# Designing a minibinder against a bacterial nucleotidyltransferase

The target is a bacterial nucleotidyltransferase, possibly a single domain of the protein.

Target sequence: MRLFRQRKGMGLVMSQDIRWQQRLSNYEKALLQLTDAVDLSQQRELSNLEKQGLIQAFEFTHELAWNTLKNFLEYKGQSELYGSRDTTRKAFELGLVEDGDSWMQMIQNRNRSSHTYNQKVMQEIIEAIITDYCKQFISLAAKLNTMKNG

Starting binder: MEELIEGIIEHLESAKFSALRLRGLIEKAENGSGDEDDRAFKEFYARRIATSLREIVELLEEILRKIREGQ

Predicted structure:
């Protein structure tokens, strides 16, 4: 009955915690695929299929990032988080993301990437992923991991 | 017209990538290597295929409309 708790509240905290930490685990796996694709792009020119892979890795990593943020913030008692924009704004207000402009640009480019067939737009998105967004995702993962151990 | 056809090709490439990733995840599960985290990945790639196919259908409908109207 007493769930392996070492302290009165500890078991309860772990069962309520698990959702955002499971999402963080998925986020880290997606981020690994993205960093692998970014690393490859710096060694050689990507094929068209590999460029689609880089873009989809970005799309998925961003989806997991803001969903992880949403779950974390809800765990901390925040409400009124419905989508990526309001979640991102709250994360910036609380210092979880440091470059609000880059994160808002990510939202715009995430929306463009699945609905555009313009090669120039696709190359702009790829360049932004390689030079900016990937490091933003790494920074967030590091930040959230420090809070997991708190 | 050419732009519309190029758009269809791009969305097909995107759907192809998503399908290859989804197939790999299914193979992983069949070999007993899958875990619960893979469900989110499978769901994403399935959704992304559907998005690409919808875009393709819309572009094809636009091409057909132009053929029927402008001749």
């Amino acid at each position: 009955m007493r769930l392996f708790r070492q302290r009165k509240g500890m078991g309860l905290v772990m069962s309520q915690d698990i959702r955002w930490q499971q999402r963080l685990s998925n986020y880290e796996k997606a981020l690994l695929q993205l960093t692998d694709a970014v690393d490859l792009s710096q060694q050689r020119e990507l094929s068209n299929l590999e460029k689609q892979g880089l873009i989809q890795a970005f799309e998925f990593t961003h989806e997991l990032a803001w969903n992880t943020l949403k779950n974390f913030l809800e765990y901390k008692g925040q409400s009124e988080l419905y989508g990526s924009r309001d979640t991102t704004r709250k994360a910036f207000e609380l210092g979880l993301v440091e470059d609000g402009d880059s994160w808002m640009q990510m939202i715009q480019n995430r929306n463009r990437s699945s609905h555009t067939y313009n090669q120039k737009v696709m190359q702009e998105i790829i360049e932004a992923i390689i030079t900016d967004y990937c490091k933003q995702f790494i920074s967030l993962a590091a930040k959230l991991n420090t809070m997991k151990n708190g | 017209m050419e732009e519309l056809i190029e758009g269809i090709i791009e969305h097909l490439e995107s759907a192809k990538f998503s399908a290859l990733r989804l197939r790999g995840l299914i193979e992983k599960a069949e070999n007993g290597s899958g875990d619960e985290d893979d469900r989110a990945f499978k769901e994403f790639y399935a959704r992304r295929i559907a998005t690409s196919l919808r875009e393709i259908v819309e572009l094809l409908e636009e091409i057909l409309r132009k053929i029927r109207e402008g001749q």

Every structure and effect on binding described here is a computed prediction, not a measurement.

## Step 1: Ser14Asp and Tyr45Arg

Ser14, in the binder's first helix, hydrogen-bonds to target Gln56 through both side chain and backbone. Tyr45, in the second helix, only grazes target Gln33 and Gln56.

The variant is predicted to bind far more loosely than the starting design, and both mutations are dropped. It has no reliable modelled placement, so its contacts are unknown. A larger, charged group may fit poorly so close to Gln56, but Arg45 could also be responsible.

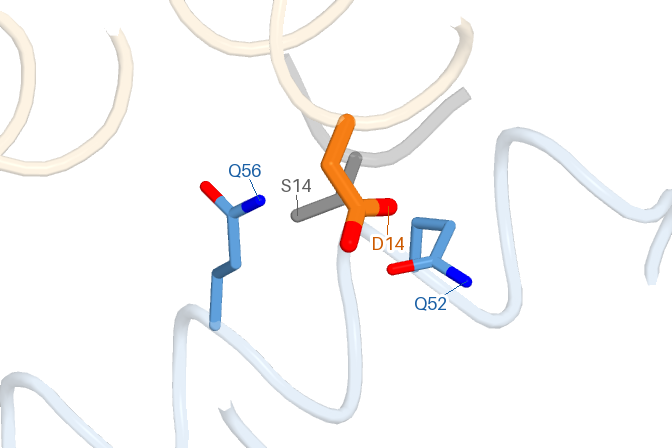
Ser14Asp laid onto the earlier design's pose near target Gln52 and Gln56, with the old side chain gray, the new one orange and target residues blue. Throughout, dashed lines are the polar contacts of just the one model drawn; only those that persist from model to model count as bonds in the text.

## Step 2: His11Lys and Ser14Ala

Both positions are in the first helix. His11 rests against target His115, and Ser14 hydrogen-bonds to target Gln56.

Introducing His11Lys and Ser14Ala raises the predicted affinity, making this the best design so far. Ala14 keeps the backbone bond to Gln56 and sits against target Gln52, while Lys11 only brushes target Ser113 and Thr116. Binder Arg48 loses a contact with target Ser114, and binder Glu55 its hydrogen bond to His115. Alanine is small and favors helices, which may suit this close approach, though the gain belongs to the pair.

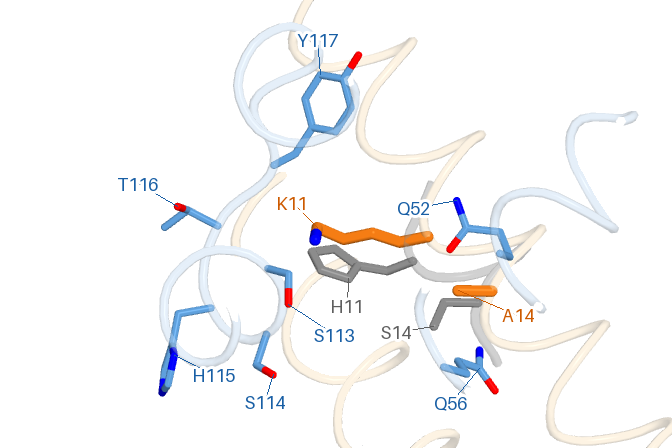
His11Lys and Ser14Ala with target Gln52, Gln56 and Ser113 through Tyr117.

## Step 3: Arg48Asn and Glu55His

In the second helix, Arg48 lies against target Gln56 and forms a salt bridge with target Glu59. Glu55 touches target Ser114.

The modelled consequence is weakened binding, so neither mutation is kept. Asn48 hydrogen-bonds to Gln56 and His55 to the Ser114 backbone, but the salt bridge is gone. The new bonds probably do not make up for losing a long, positive side chain beside Glu59.

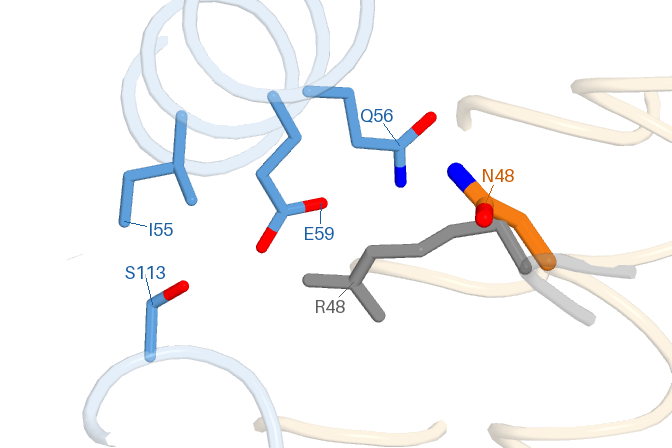
Arg48Asn with the target's Ile55, Gln56, Glu59 and Ser113.

## Step 4: Glu10Leu and Ala40Leu

Glu10, in the first helix, makes only glancing contact with target Gln52, Tyr117 and Gln119. Ala40, in the second, scarcely reaches target Asn26 and Phe60.

The double mutant looks like an improvement in the prediction and becomes the best design so far. Leu10 nestles among target Tyr117, Asn118, Gln119 and Met122, and Leu40 meets Asn26. Binder Glu6 also gains a hydrogen bond to the Gln119 backbone, and binder Lys11 reaches target Ser114. Both leucines plausibly fill unused space, with Leu10 covering the nonpolar surfaces of a tyrosine and a methionine.

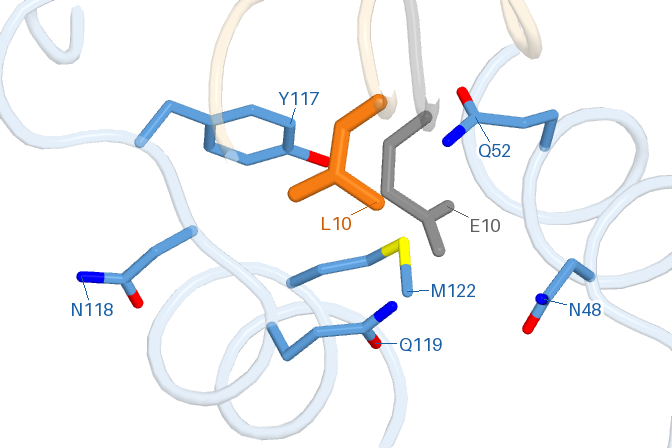
Glu10Leu with target Asn48, Gln52, Tyr117, Asn118, Gln119 and Met122.

## Step 5: Phe17Ile and Arg48Ala

Phe17, in the first helix, covers target Leu49, Gln52, Gly53 and Gln56. Arg48 contacts Gln56 and pairs with target Glu59.

This variant is expected to bind much more loosely than the best design so far and is discarded. The model finds no dependable arrangement for the complex. Short, branched isoleucine may fail to reach the surface over Gly53, and alanine cannot form the salt bridge. Either loss could explain the result.

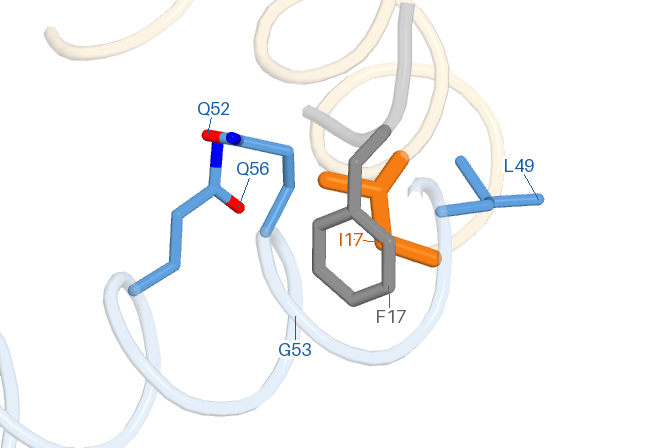
Phe17Ile with target Leu49, Gln52, Gly53 and Gln56.

## Step 6: Leu10Ser and Phe44Ile

Leu10 occupies the patch around target Tyr117 and Met122. Phe44, in the second helix, leans on target Glu59 and Phe60.

Introducing these mutations sharply lowers the predicted affinity, and they are not carried forward. The binder's position on the target becomes uncertain. Serine gives up leucine's nonpolar bulk and isoleucine removes an aromatic ring beside Phe60, so both ends of the interface probably lose packing, in unknown shares.

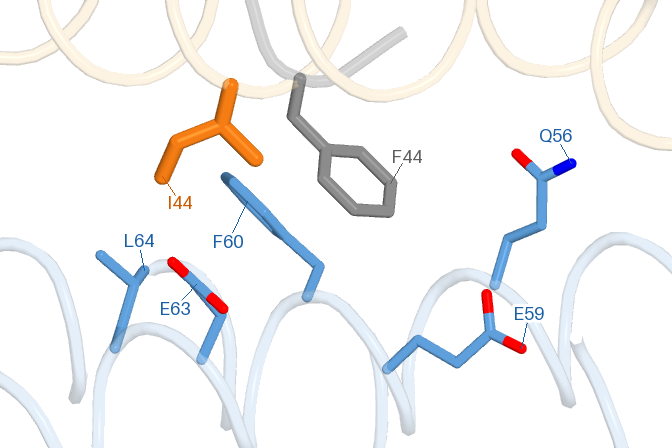
Phe44Ile with target Gln56, Glu59, Phe60, Glu63 and Leu64.

## Step 7: Glu55Ile

Glu55, in the second helix, touches target Ser114.

The predicted consequence of Glu55Ile is strengthened binding, and this becomes the best design so far. Ile55 lies against target His115. Binder Lys11 now hydrogen-bonds to the backbone of target Ser114 and Thr116 and contacts Tyr117, while binder Glu6 lets go of target Gln119 and Leu10 of target Asn118. The gain comes from this mutation alone. Isoleucine probably offers the histidine ring a better surface, and removing the nearby negative charge may free Lys11 to engage the target.

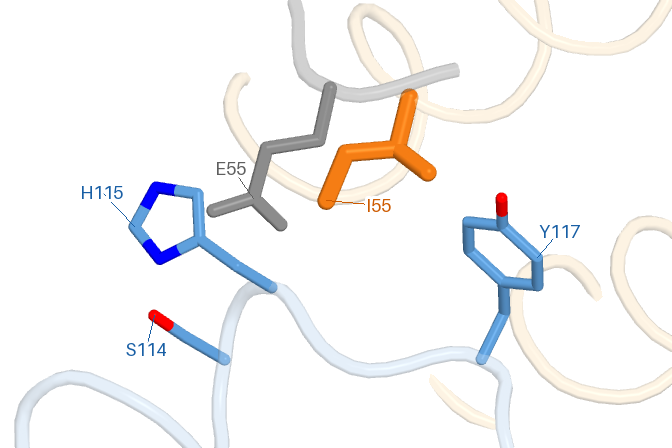
Glu55Ile with target Ser114, His115 and Tyr117.

## Step 8: Glu6Lys and Asp37Phe

Glu6, in the first helix, has no stable contact with the target. Asp37, early in the second helix, touches target Asn26 and forms a salt bridge with target Lys29.

In the model this mutant looks like a wash, and it is not kept. Lys6 makes no lasting contact either. Phe37 spreads over target Asn26, Lys29, Ala30 and Phe60, while binder Phe41 loses Lys29 and Ala30. Binder Leu40, Tyr45 and Arg48 pick up contacts, but the new ring seems largely to take over surface that was already covered.

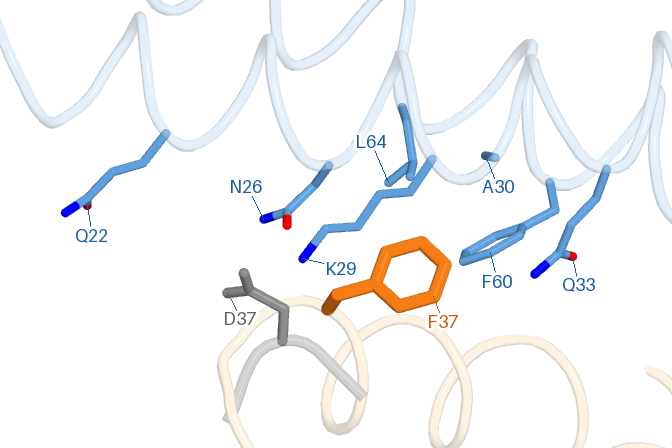
Asp37Phe with target Gln22, Asn26, Lys29, Ala30, Gln33, Phe60 and Leu64.

## Step 9: Asp37Phe

Here Asp37, the partner of target Lys29 and neighbor of Asn26, is mutated alone.

The variant is predicted to be on par with the best design so far, which stays in place. Phe37 covers the same patch and again displaces binder Phe41 from Lys29 and Ala30. Binder Leu40 reaches target Phe60 and Leu64, but Lys29 loses its salt bridges to both Asp37 and the binder's loop residue Asp35. Added packing and lost charge pairing apparently cancel.

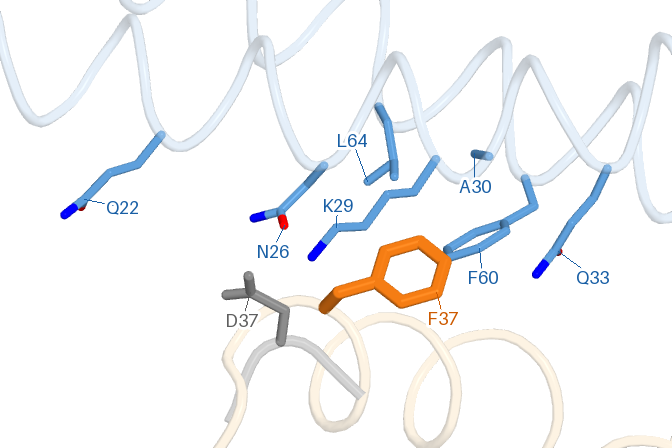
Asp37Phe with target Asn26, Lys29, Ala30, Phe60 and their neighbors.

## Step 10: Ile8Val, Asp37Phe and Phe41Gln

Ile8, in the first helix, makes no consistent target contact. Asp37 pairs with target Lys29, and Phe41, a helical turn later, contacts target Lys29, Ala30 and Phe60.

Introducing all three raises the computed affinity, giving a new best design so far. Phe37 covers target Asn26, Lys29, Ala30, Gln33 and Phe60. Gln41 hydrogen-bonds to Gln33 and still touches Phe60, which binder Leu40 now also reaches. Since Asp37Phe alone is neutral, a likely reading is that glutamine relieves competition between two rings and adds a polar bond. Val8 stays off the interface, though an indirect effect cannot be excluded.

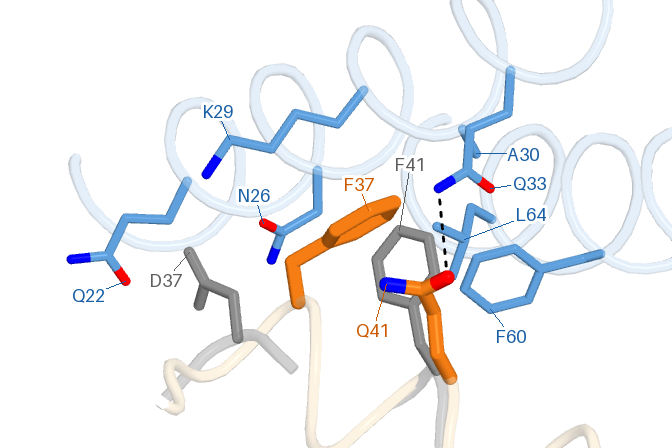
Asp37Phe and Phe41Gln with target Gln22, Asn26, Lys29, Ala30, Gln33, Phe60 and Leu64.

## Step 11: Phe37Asp and Ile55Glu

These mutations restore two starting residues. Phe37 covers the patch around target Ala30 and Phe60, and Ile55 rests on target His115.

The predicted consequence is weakened binding, so Phe37 and Ile55 stay. Asp37 touches only target Lys29, and Glu55 shifts to target Ser114. Binder Lys11 loses its backbone bonds to Ser114 and Thr116, although binder Glu6 regains target Gln119. This fits step 7, and with Phe41 gone, the Ala30 patch is probably left uncovered too.

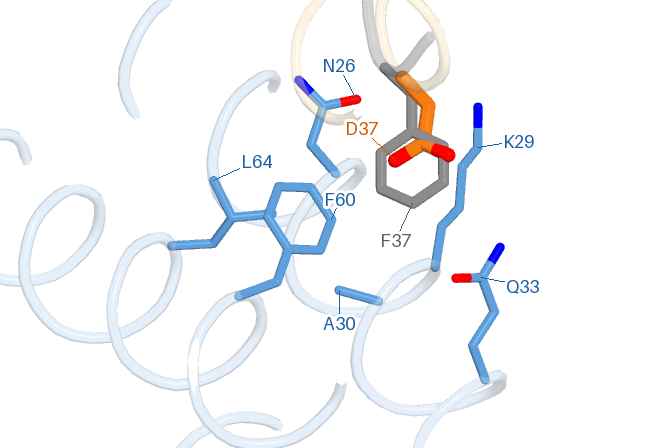
Phe37Asp with target Asn26, Lys29, Ala30, Gln33, Phe60 and Leu64.

## Step 12: Phe17Met and Glu36Gln

Phe17 lies across target Leu49, Gln52, Gly53 and Gln56. Glu36, at the start of the second helix, skims target Asn26.

The prediction makes this mutant look like an even trade, and it is not adopted. Met17 reaches the same residues as the ring, suggesting that a long, flexible nonpolar chain can also fill this site. Gln36 hydrogen-bonds to Asn26 without evident net benefit.

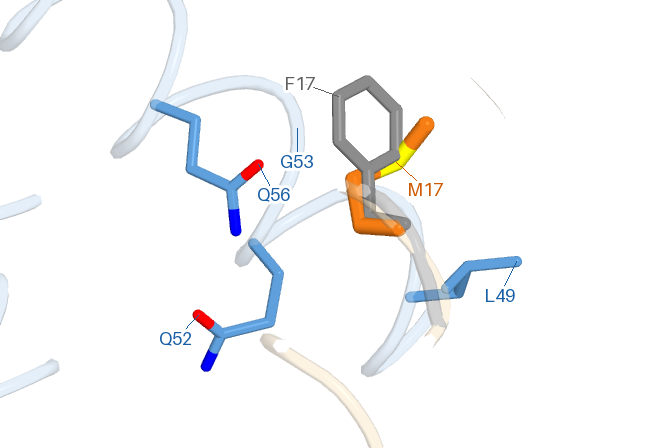
Phe17Met with target Leu49, Gln52, Gly53 and Gln56.

## Step 13: Glu3Thr and Lys11Leu

Glu3, near the binder's N-terminus, brushes target Asn118. Lys11 bonds to the backbone of target Ser114 and Thr116 and lies along His115 and Tyr117.

Modelled binding is on par with the best design so far, and neither mutation is retained. Thr3 has no stable target contact. Leu11 keeps only Tyr117, which binder Ile55 now touches as well. Nonpolar packing around the tyrosine may offset the lost hydrogen bonds.

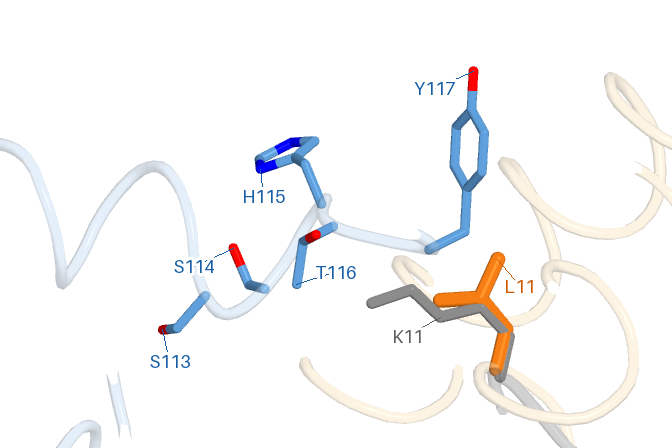
Lys11Leu with target Ser113 through Tyr117.

## Step 14: Phe17Tyr and Arg21Glu

Phe17 covers the surface around target Gly53. Arg21, a turn further along the first helix, has marginal contact with target Gln33.

Introducing the pair leaves the predicted affinity about the same, so the best design so far stands. Tyr17 preserves the ring's contacts, and Glu21 makes no lasting ones. The added hydroxyl seems tolerated, and position 21 is probably too peripheral for its charge to matter much.

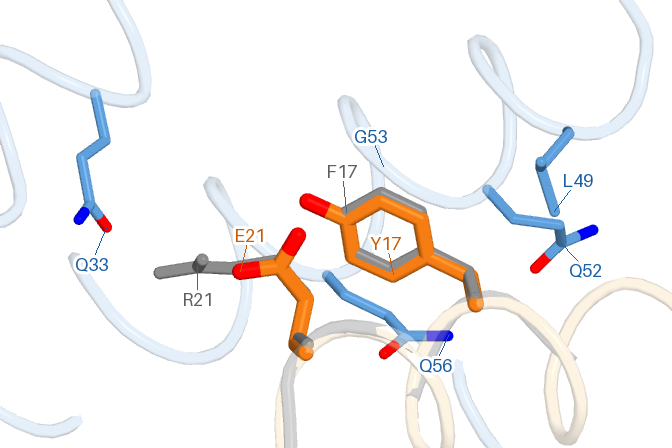
Phe17Tyr and Arg21Glu with target Gln33, Leu49, Gln52, Gly53 and Gln56.

## Step 15: Ala14Leu and Leu40Ala

Ala14 sits against target Gln52, with its backbone bonded to Gln56. Leu40 contacts target Asn26 and Phe60.

The computed consequence is greatly weakened binding, and both mutations are dropped. Leu14 presses against both glutamines but loses the backbone bond, and Ala40 keeps only Phe60. Binder Leu10 shifts from target Gln119 and Met122 toward Gln52, and Lys11 leaves target His115. A bulky residue at 14 may wedge the first helix out of place, consistent with step 1, though the lost packing at 40 may contribute.

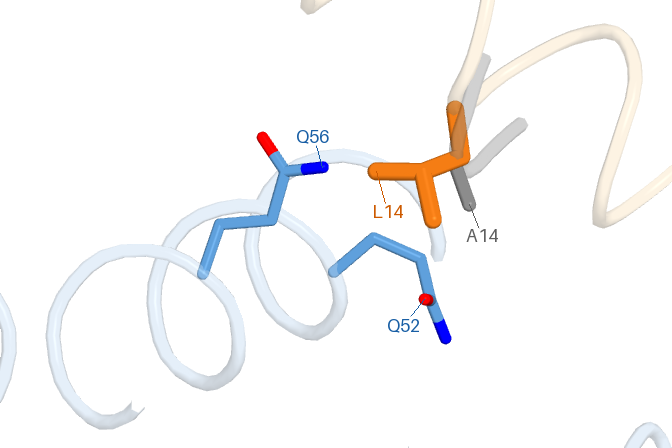
Ala14Leu with target Gln52 and Gln56.

## Step 16: Glu13Tyr, Phe17Tyr and Ser18Ala

All three positions are in the first helix. Glu13 lightly touches target Asn48, Leu49 and Gln52, Phe17 covers the Gly53 patch, and Ser18 hydrogen-bonds to target Gln56.

The triple mutant looks like a wash in the prediction and is not kept. Tyr13 settles against Asn48 and Leu49, Tyr17 holds the same patch, and Ala18 gives up the hydrogen bond. Binder Arg48 loses packing against target Glu59 and Ser114 and lies close to the like-charged target Arg110. The gains and losses plausibly balance.

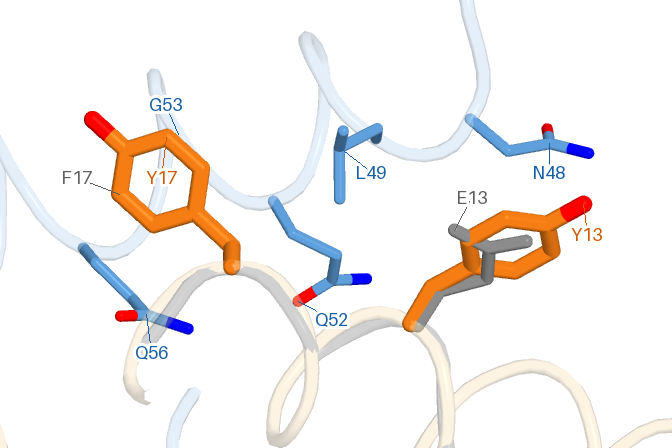
Phe17Tyr and Glu13Tyr with target Asn48, Leu49, Gln52, Gly53 and Gln56.

## The final design

The best design overall comes from step 10 and carries Ile8Val, Glu10Leu, His11Lys, Ser14Ala, Asp37Phe, Ala40Leu, Phe41Gln and Glu55Ile. It is predicted to bind far better than the starting design, with a confidently modelled interface.

Final sequence: MEELIEGVILKLEAAKFSALRLRGLIEKAENGSGDEFDRLQKEFYARRIATSLRIIVELLEEILRKIREGQ

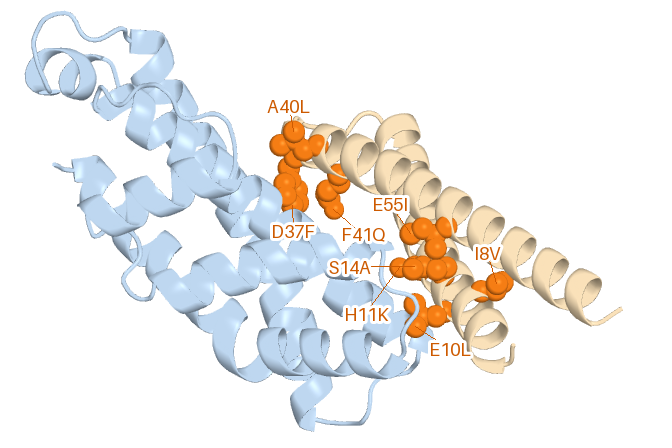
The whole final complex, with the target pale blue, the binder pale orange and side chains that differ from the start as orange spheres.

## What the target wants from a binder

Along the binder's first helix, the predictions favor leucine at 10 against target Tyr117 and Met122, a small residue at 14 beside target Gln52 and Gln56, and phenylalanine, tyrosine or methionine at 17 over target Leu49 and Gly53. Position 11 accepts either lysine, which bonds to the target backbone, or leucine.

Along the second helix, they favor Phe37, Leu40, Gln41 and Phe44 around target Phe60, with Gln41 bonding to target Gln33. Arg48 pairs with target Glu59, and nonpolar Ile55 suits target His115. The salt bridges from binder Asp35 to target Lys29 and binder Arg47 to target Glu63 are present but were never tested by mutating those positions.

The predictions argue against bulk or negative charge at 14, serine at 10, isoleucine at 17 or 44, alanine at 40, shortening Arg48 and glutamate at 55. Except at 55, these warnings rest only on combined mutations, so the blame is uncertain. A new ring brings little predicted gain when it merely displaces a neighbor, as Phe37 does beside Phe41.